The target is the CheB-type methylesterase domain of the protein-glutamate methylesterase/protein-glutamine glutaminase of group 2 operon from Cereibacter sphaeroides.

Target sequence: PGASEDWIHALGASTGGVQALSRILPFFPAQSPGLLVVQHMPEGFTAAFARRLDALCRMRVREAADGDLVLPGLVLIAPGGLRHMEIERAGGVCRVRLVAGAPVSYSRPSVDRMFLSLAAAAGPRVSAALLTGMGRDGAAGLLAIRRAGGRTFAQDEGSSAVFGMPLAARDLRAAEEILTLDDIPARMMLAAAAD

Starting minibinder sequence: PFGIEFPDDMDDAEIEDALLHFVYAAADWQEVGREFGVTDEEFAEMAREMADRLAEAAGISEEELERRIEEIRRR

Here is the predicted structure of the unmutated complex.
């Protein structure tokens, strides 16, 4: 209730992420805290992915636009292309900012850019998980969230298509818990409720 | 294509890392592309264009790039 108004969930994924996100996003009830997603994916493809997820989920799912509010019941998918999705806190609310910038690990959007911005904007009221993917994107940002007082999780090896990004998070000690994919939504929701 | 950029003057480790990233990512993107009408043939053209850009940035021939891709796929 009160936690869902201020709380933000965030997920980052790459290789295997289409399947991982399709599997776990439907677990979140319709009135869950606003949820942000970076999936490494090209321009145009992210809009289609958002429509697919919207059909599967109890929460509304849309591709993010610049200036969008982070709201309970809404999942925002970072658009592919030449920009990163960051979250800015201004006037007591959190909004999406789509910001031009260099690729991180060859990619825009970057999970690290989203997670670092969340650490600054909403730190202690964030649950974030880093899921299956090649490379290291998201690991440093997840650590920043943990250090800011947020709750952090990473997908385990057994459930990952590619245990790269979650492995990087483990090596940095960025994740409080390493969990099988199916356990991640419940743990994220429990963190928000305990507030 | 795909909104991806490669640094200039990549060393062998960087080339390998970039190739691994794309070989693994392509299947995810192809699955989603099918949902909005990208044919497998259209996807293959996009993938070839991206491979050409990687070869150019890496300073290697198309033949060498193909060899490295096939090596990764056999893993």
């Amino acid at each position: 209730p009160g936690a869902s108004e201020d709380w933000i969930h965030a997920l980052g994924a790459s290789t295997g992420g289409v399947q991982a996100l399709s599997r776990i996003l439907p677990f979140f009830p319709a009135q869950s805290p606003g949820l942000l997603v970076v999936q490494h994916m090209p321009e145009g493809f992210t809009a289609a992915f958002a429509r697919r997820l919207d059909a599967l989920c109890r929460m509304r799912v849309r591709e993010a636009a610049d200036g969008d509010l982070v709201l309970p019941g809404l999942v925002l998918i970072a658009p592919g292309g030449l920009r990163h999705m960051e979250i800015e806190r201004a006037g007591g609310v959190c909004r999406v900012r789509l910001v031009a910038g260099a690729p991180v690990s060859y990619s825009r959007p970057s999970v690290d850019r989203m997670f670092l911005s969340l650490a600054a904007a909403a730190g202690p009221r964030v649950s974030a998980a880093l899921l299956t993917g090649m490379g290291r994107d998201g690991a440093a940002g997840l650590l920043a969230i943990r250090r800011a007082g947020g709750r952090t999780f990473a997908q385990d090896e057994g459930s990952s298509a590619v245990f790269g990004m979650p492995l990087a998070a483990r090596d940095l000690r960025a994740a409080e818990e390493i969990l099988t994919l199916d356990d991640i939504p419940a743990r994220m929701m429990l963190a928000a409720a305990a507030d | 294509p795909f909104g991806i950029e490669f640094p200039d003057d990549m060393d062998d480790a960087e080339i390998e890392d970039a190739l691994l990233h794309f070989v693994y990512a392509a299947a995810d993107w192809q699955e989603v592309g099918r949902e909005f009408g990208v044919t497998d043939e259209e996807f293959a053209e996009m993938a070839r264009e991206m491979a050409d850009r990687l070869a150019e940035a890496a300073g290697i021939s198309e033949e060498e790039l193909e060899r490295r891709i096939e090596e990764i796929r056999r893993r």

All structures and binding changes described here are computational predictions, not experimental observations.

## Mutant 1: P7F and D28I

In the P7F/D28I variant, the predicted bond with the target is weaker than in the starting design, which remains the incumbent. Originally, binder loop residue P7 rests against target Y106, while D28 in helix 1 touches target V18 and hydrogen-bonds to the G16 backbone. Isoleucine's side chain cannot make that bond, but the mutant cannot be placed reliably on the target, so the cause is uncertain.

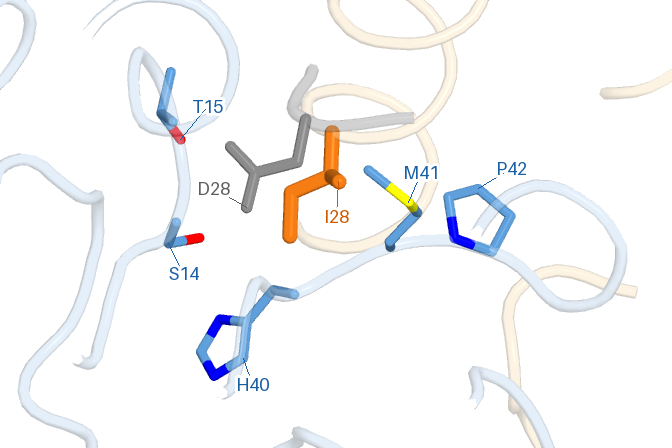
D28I with the old binder overlaid on the new pose: old side chain gray, new one orange, and target S14, T15, H40, M41 and P42 blue. Each close-up shows one of several predicted models, with close polar atoms joined by dashes; only those that persist from model to model count as bonds in the text.

## Mutant 2: A18L and E31H

The predicted outcome of A18L with E31H is essentially no change in engagement, and the incumbent stays. Both sit in helix 1. Leucine meets target Y106 as alanine does, while histidine gives up the salt bridge to target R52 and only grazes Q19. That bridge appears dispensable, unless the larger leucine compensates.

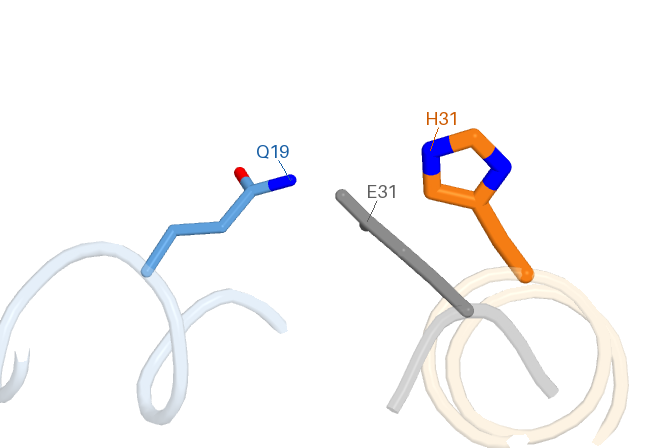
E31H beside target Q19, with the old binder overlaid on the new pose.

## Mutant 3: D17F and E31Q

Together, D17F and E31Q compromise predicted affinity and are dropped. In helix 1, position 17 trades a hydrogen bond to target Y106 for packing against Y106 and G135. Position 31 trades its salt bridge with target R52 for a hydrogen bond to Q19. Each replacement removes a negative charge, and their effects cannot be separated.

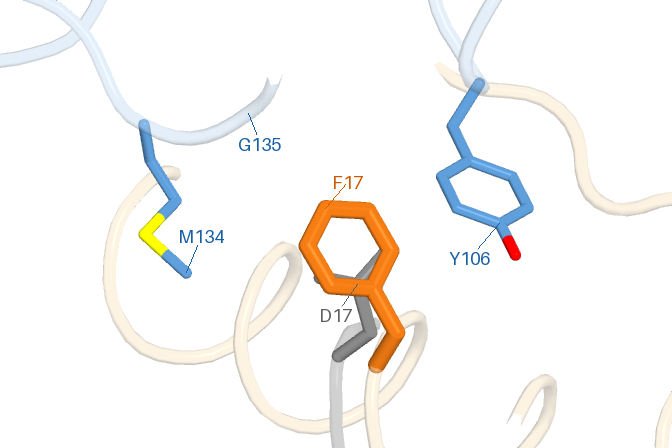
D17F with target Y106, M134 and G135.

## Mutant 4: G3S, I4Y and M46V

G3S, I4Y and M46V register as a possible no-op for predicted affinity, and none is kept. In the binder's opening loop, serine adds hydrogen bonds to the target backbone at M41, E43, G81 and R108, and tyrosine extends position 4's contact from target Y106 to S107. In helix 2, the shorter valine loses target F45. Gains and losses may cancel.

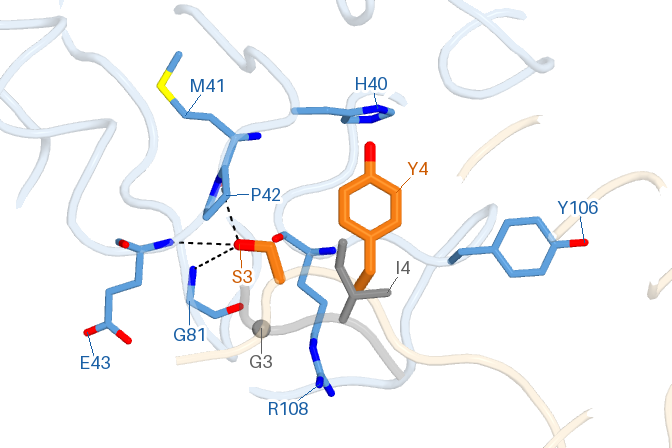
G3S and I4Y with target M41, E43, G81, Y106 and R108.

## Mutant 5: E5D, A25K and F36Y

With E5D, A25K and F36Y, modelled binding is about as strong as in the incumbent, which stays. The shorter aspartate in the binder loop keeps target P103 but loses the salt bridge to R108. In helix 1, lysine reaches out to hydrogen-bond with target S107, and tyrosine shifts position 36 from target G44, F45 and A48 to A48, F49 and R52.

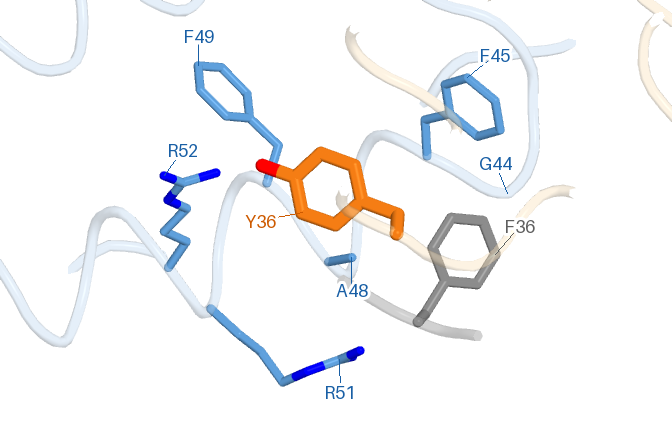
F36Y among target G44, F45, A48, F49, R51 and R52.

## Mutant 6: D8E, D9G and V32T

The predicted outcome of D8E, D9G and V32T is a large improvement in engagement, making this the incumbent. Valine 32 in helix 1 sits against target V18, M41, F45, A48 and F49. Threonine, similar in size but bearing a hydroxyl, keeps target V18 and hydrogen-bonds to Q19. Elsewhere, binder D17 and A18 add contacts with target Y106, and binder H21 meets target M134, while binder D28 loses target G16 and V18.

Loop positions 8 and 9 have no lasting target contact before or after, though glycine could let the loop settle differently. No single replacement can take the credit.

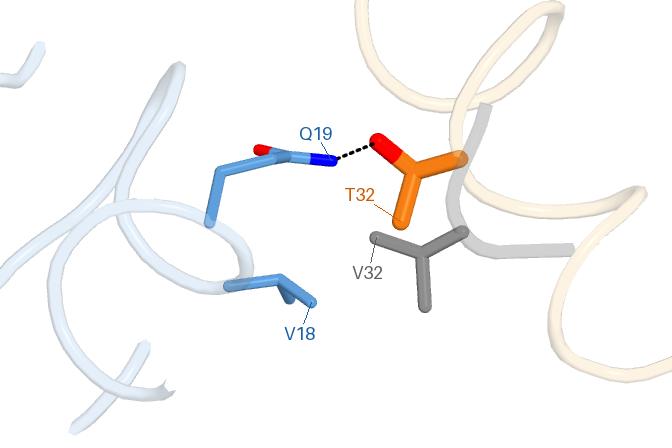
V32T beside target V18 and Q19, with the old binder overlaid on the new pose.

## Mutant 7: I4L and F43Y

I4L with F43Y boosts predicted affinity, and both join the incumbent. Loop isoleucine 4 packs against target Y106, whereas leucine only brushes Y106 and S107. Position 43 in helix 2 makes no consistent target contact in either form. Binder E35 gains a hydrogen bond to target Q19, but the contacts at the replaced positions do not explain the gain.

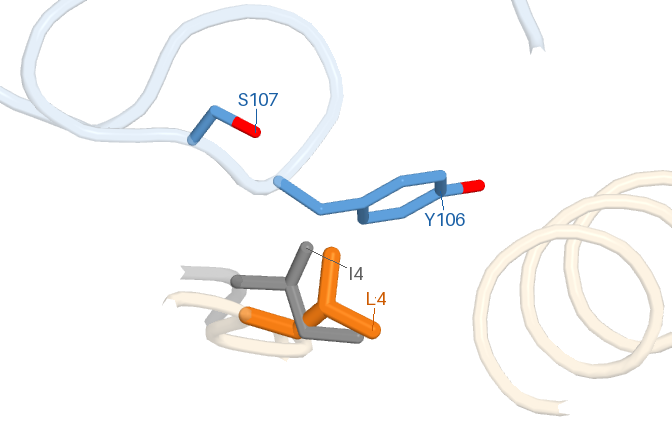
I4L near target Y106 and S107.

## Mutant 8: Q30E, M50Q and E62R

Q30E, M50Q and E62R register as a possible slight gain in predicted affinity and are carried forward. They lie in helices 1, 2 and 3 respectively, and none holds a target contact before or after. Binder M46 picks up packing against target F45, so any benefit is presumably indirect.

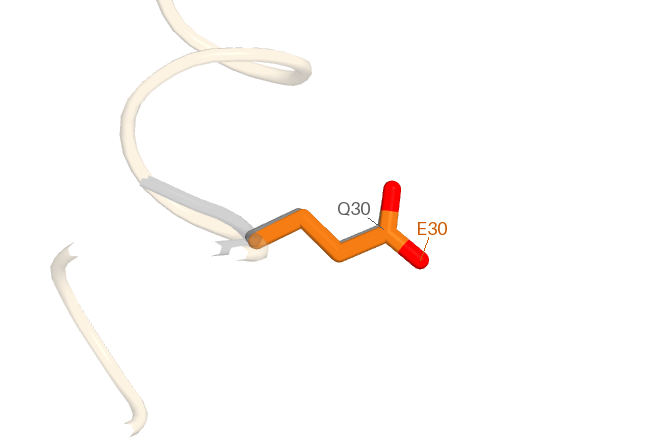
Q30E, with no target residue close enough to draw.

## Mutant 9: F2M, F6W and W29V

In the F2M/F6W/W29V variant, predicted binding is weaker than in the incumbent, which stands. In the loop, position 2 still skims target P42 and position 6 still meets target Y106. Valine 29 in helix 1 keeps target P42 and F45, though it offers much less surface than tryptophan. The cost may lie elsewhere: binder H21 loses target M134, and binder T32 and E35 lose their hydrogen bonds to target Q19.

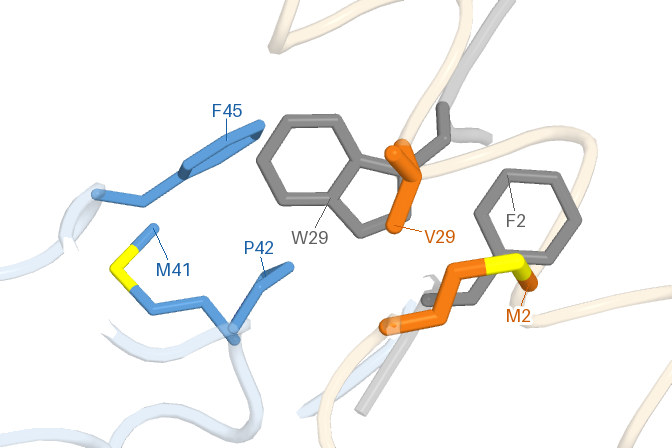
W29V and F2M with target M41, P42 and F45.

## Mutant 10: W29F and T32V

The computed outcome of W29F with T32V is no real change in engagement, so neither is adopted. Phenylalanine covers target P42 and F45 as tryptophan does. Valine keeps target V18 but cannot hydrogen-bond to Q19, while binder D28 regains its bond to the target G16 backbone. This tolerated return to valine cautions against crediting threonine alone for mutant 6.

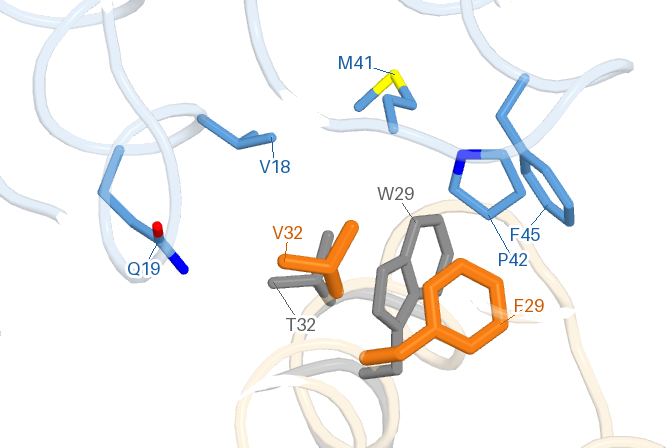
W29F and T32V with target V18, Q19, M41, P42 and F45.

## Mutant 11: E5S and T32V

E5S with T32V spares predicted affinity without displacing the incumbent. Serine preserves the loop's contact with target P103 and its backbone bond to Y106, and hydrogen-bonds to target R108 in place of the salt bridge. A neutral polar group may therefore suffice here. Valine again loses target Q19 as binder D28 recovers target G16.

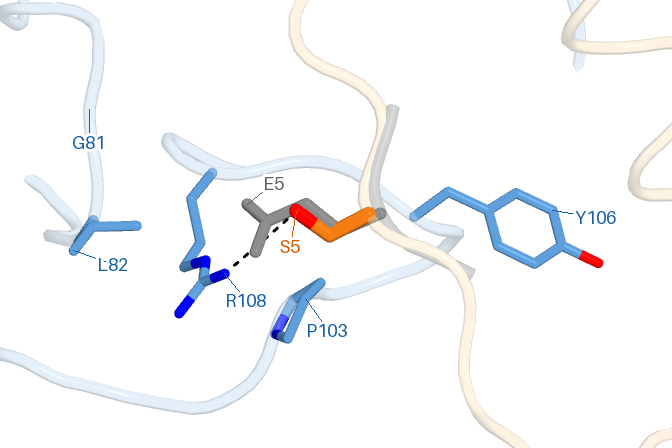
E5S with target G81, L82, P103, Y106 and R108.

## Mutant 12: F6Y, H21V and V38W

F6Y, H21V and V38W are flagged for a large predicted affinity loss and are discarded. Tyrosine 6 keeps target Y106. The smaller valine at 21, in helix 1, also keeps target Y106 but loses M134. Tryptophan at loop position 38 spreads from target F45 onto P42, while binder W29 and M46 both lose target F45. Crowding by the new ring is plausible, though the other replacements may contribute.

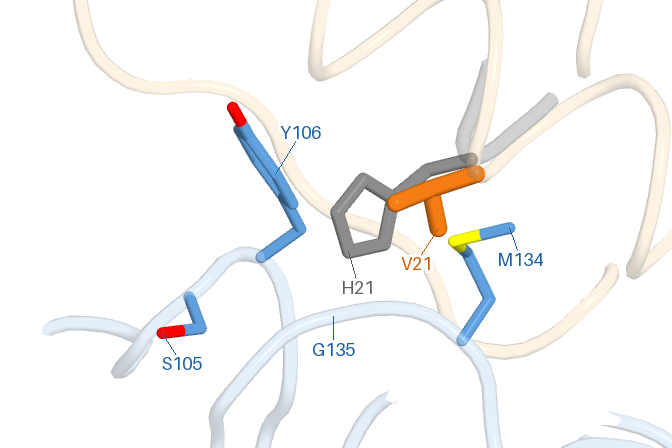
H21V with target S105, Y106, M134 and G135.

## Mutant 13: T32Y and F36W

With T32Y and F36W, the modelled bond is weaker than in the incumbent, and both are rejected. Tyrosine leans on target Q19 without threonine's hydrogen bond or its V18 contact. The incumbent's F36 nestles among target V18, M41, F45, A48, F49 and R52, whereas tryptophan loses A48, F49 and R52. Enlarging both neighbors on this helix face probably spoils the fit.

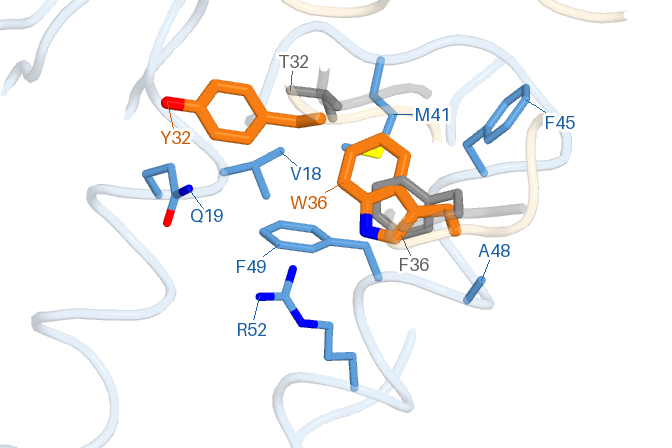
F36W and T32Y with target V18, Q19, M41, F45, A48, F49 and R52.

## Mutant 14: D17W and W29M

For D17W with W29M, the predicted outcome is roughly unchanged engagement, and the incumbent holds. Tryptophan 17 replaces the hydrogen bond to target Y106 with packing across Y106, M134, G135 and R136. Flexible, nonpolar methionine keeps target P42 and F45. Binder T32 and E35 lose their bonds to target Q19, perhaps offsetting the broader packing.

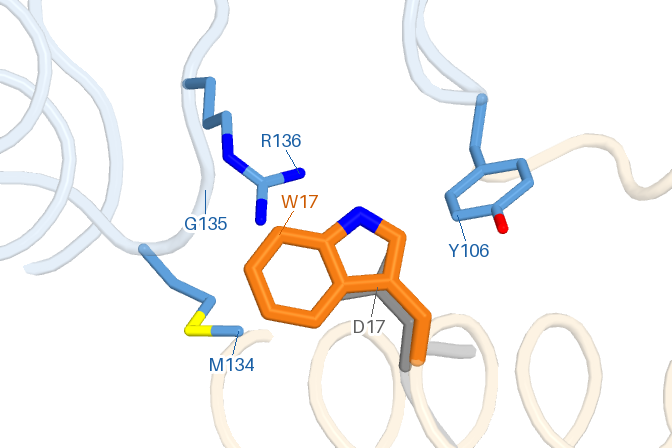
D17W with target Y106, M134, G135 and R136.

## Mutant 15: G3M, Y24W and T32A

G3M, Y24W and T32A severely compromise predicted affinity and are not kept. Loop position 3 remains on the fringe of the interface. Tryptophan 24 in helix 1 retains target M134 and V162 and adds T15, but alanine 32 loses target Q19 and scarcely reaches V18. Binder W29 also leaves target P42 and F45, which binder P1 now contacts. This suggests a disturbed seating of the helix, with no single replacement isolated as the cause.

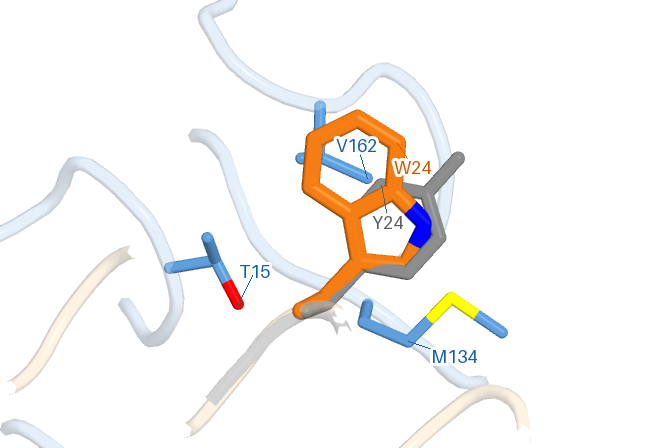
Y24W with target T15, M134 and V162.

## Mutant 16: F6L and H21I

F6L with H21I is flagged for a loss of predicted affinity, leaving the incumbent in place. Leucine loses the phenyl ring's contact with target Y106, and binder D17 loses its hydrogen bond to the same tyrosine. Isoleucine keeps target Y106 and M134 and adds G135. Target Y106 may prefer the original rings as neighbors, although either replacement could be responsible.

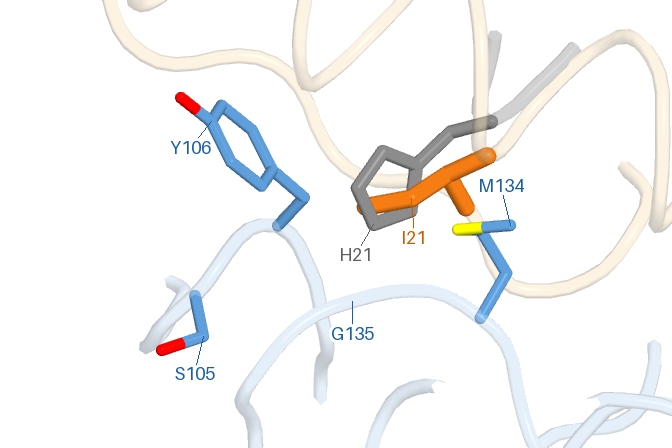
H21I with target S105, Y106, M134 and G135.

## Mutant 17: D17E and W29F

In the D17E/W29F variant, binding is predicted to be weaker than in the incumbent, which is retained. The longer glutamate forms a salt bridge with target R136 and lies against Y106 instead of hydrogen-bonding to it. Phenylalanine keeps target P42 and F45, but binder T32 and E35 lose their bonds to target Q19. Tolerance of W29F in mutant 10 points tentatively to D17E or the combination.

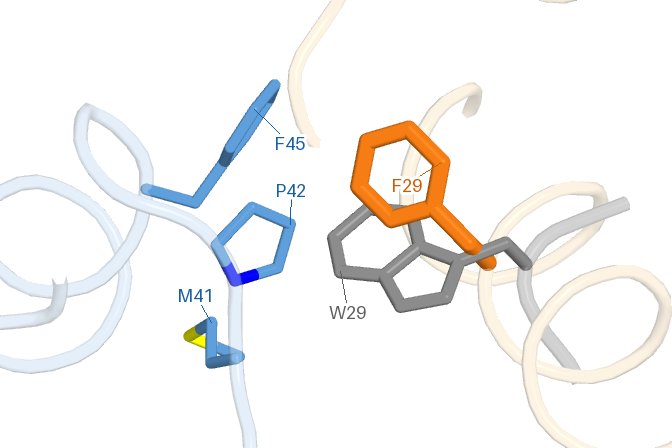
W29F with target M41, P42 and F45.

## Mutant 18: D17Y and W29I

The expected outcome of D17Y with W29I is little change in engagement, and neither is taken up. Tyrosine exchanges the hydrogen bond to target Y106 for packing against Y106 and M134. Isoleucine maintains target P42 and F45, suggesting that position 29 need not be aromatic. The bonds to target Q19 vanish here too, so their loss alone is unlikely to explain mutant 17.

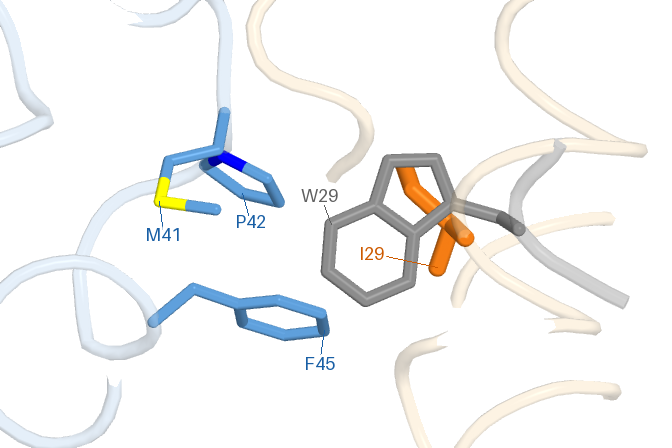
W29I with target M41, P42 and F45.

## Mutant 19: E45R and E49R

E45R and E49R leave predicted affinity about where it is, and the incumbent stays. Neither helix 2 position engages the target consistently, as glutamate or as arginine, which probably explains why reversing both charges matters so little.

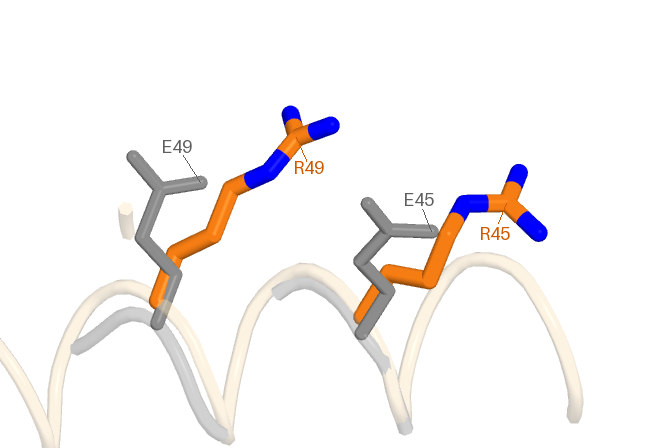
E45R and E49R, with no target residue close enough to draw.

## The resulting design

The best design overall is mutant 8, carrying I4L, D8E, D9G, Q30E, V32T, F43Y, M50Q and E62R. Its predicted binding is far better than the starting design's, and its interface is modelled with confidence.

Final sequence: PFGLEFPEGMDDAEIEDALLHFVYAAADWEETGREFGVTDEEYAEMAREQADRLAEAAGISREELERRIEEIRRR

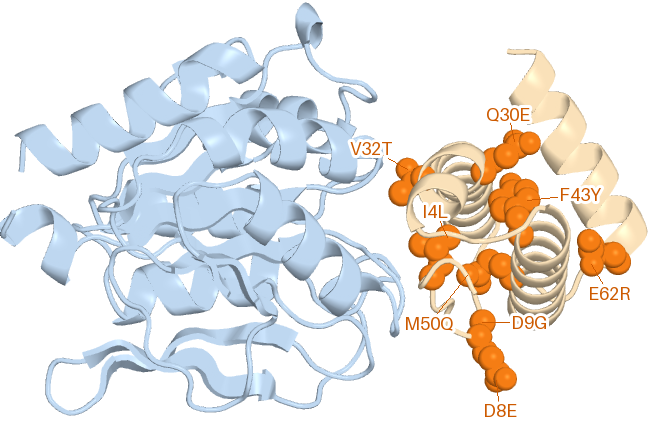
The whole final complex, with the target pale blue, the binder pale orange and side chains that differ from the start as orange spheres.

## What the target wants

The predictions favor a binder that surrounds target Y106, here with loop residues E5, F6 and P7 and helix 1 residues E14, D17, A18 and H21. Binder L20, H21 and Y24 cover target M134, with Y24 also reaching target V162. Keeping F6, H21 and Y24 is prudent: every mutant altering them fares worse, though always alongside other replacements. Position 5 accepts glutamate or serine facing target R108. At 17, tryptophan and tyrosine appear in neutral mutants and phenylalanine and glutamate in poorer ones, so nothing tried beats aspartate.

Farther along, the predictions favor nonpolar cover for target F45 and its surroundings, supplied by binder W29, F36, V38 and M46. Position 29 can accommodate phenylalanine, methionine or isoleucine in some combinations, and phenylalanine suits 36. Position 32 suits a compact, branched threonine or valine against target V18, while acidic E35 serves the polar edge at target Q19 and R52.

The combinations to avoid are those that add bulk at 32 and 36 or at 38, cut 32 to alanine, or replace P7 and D28 together. Extra contacts alone do not reliably improve predicted binding, and every improving mutant includes replacements without direct target contact, so those positions deserve attention too.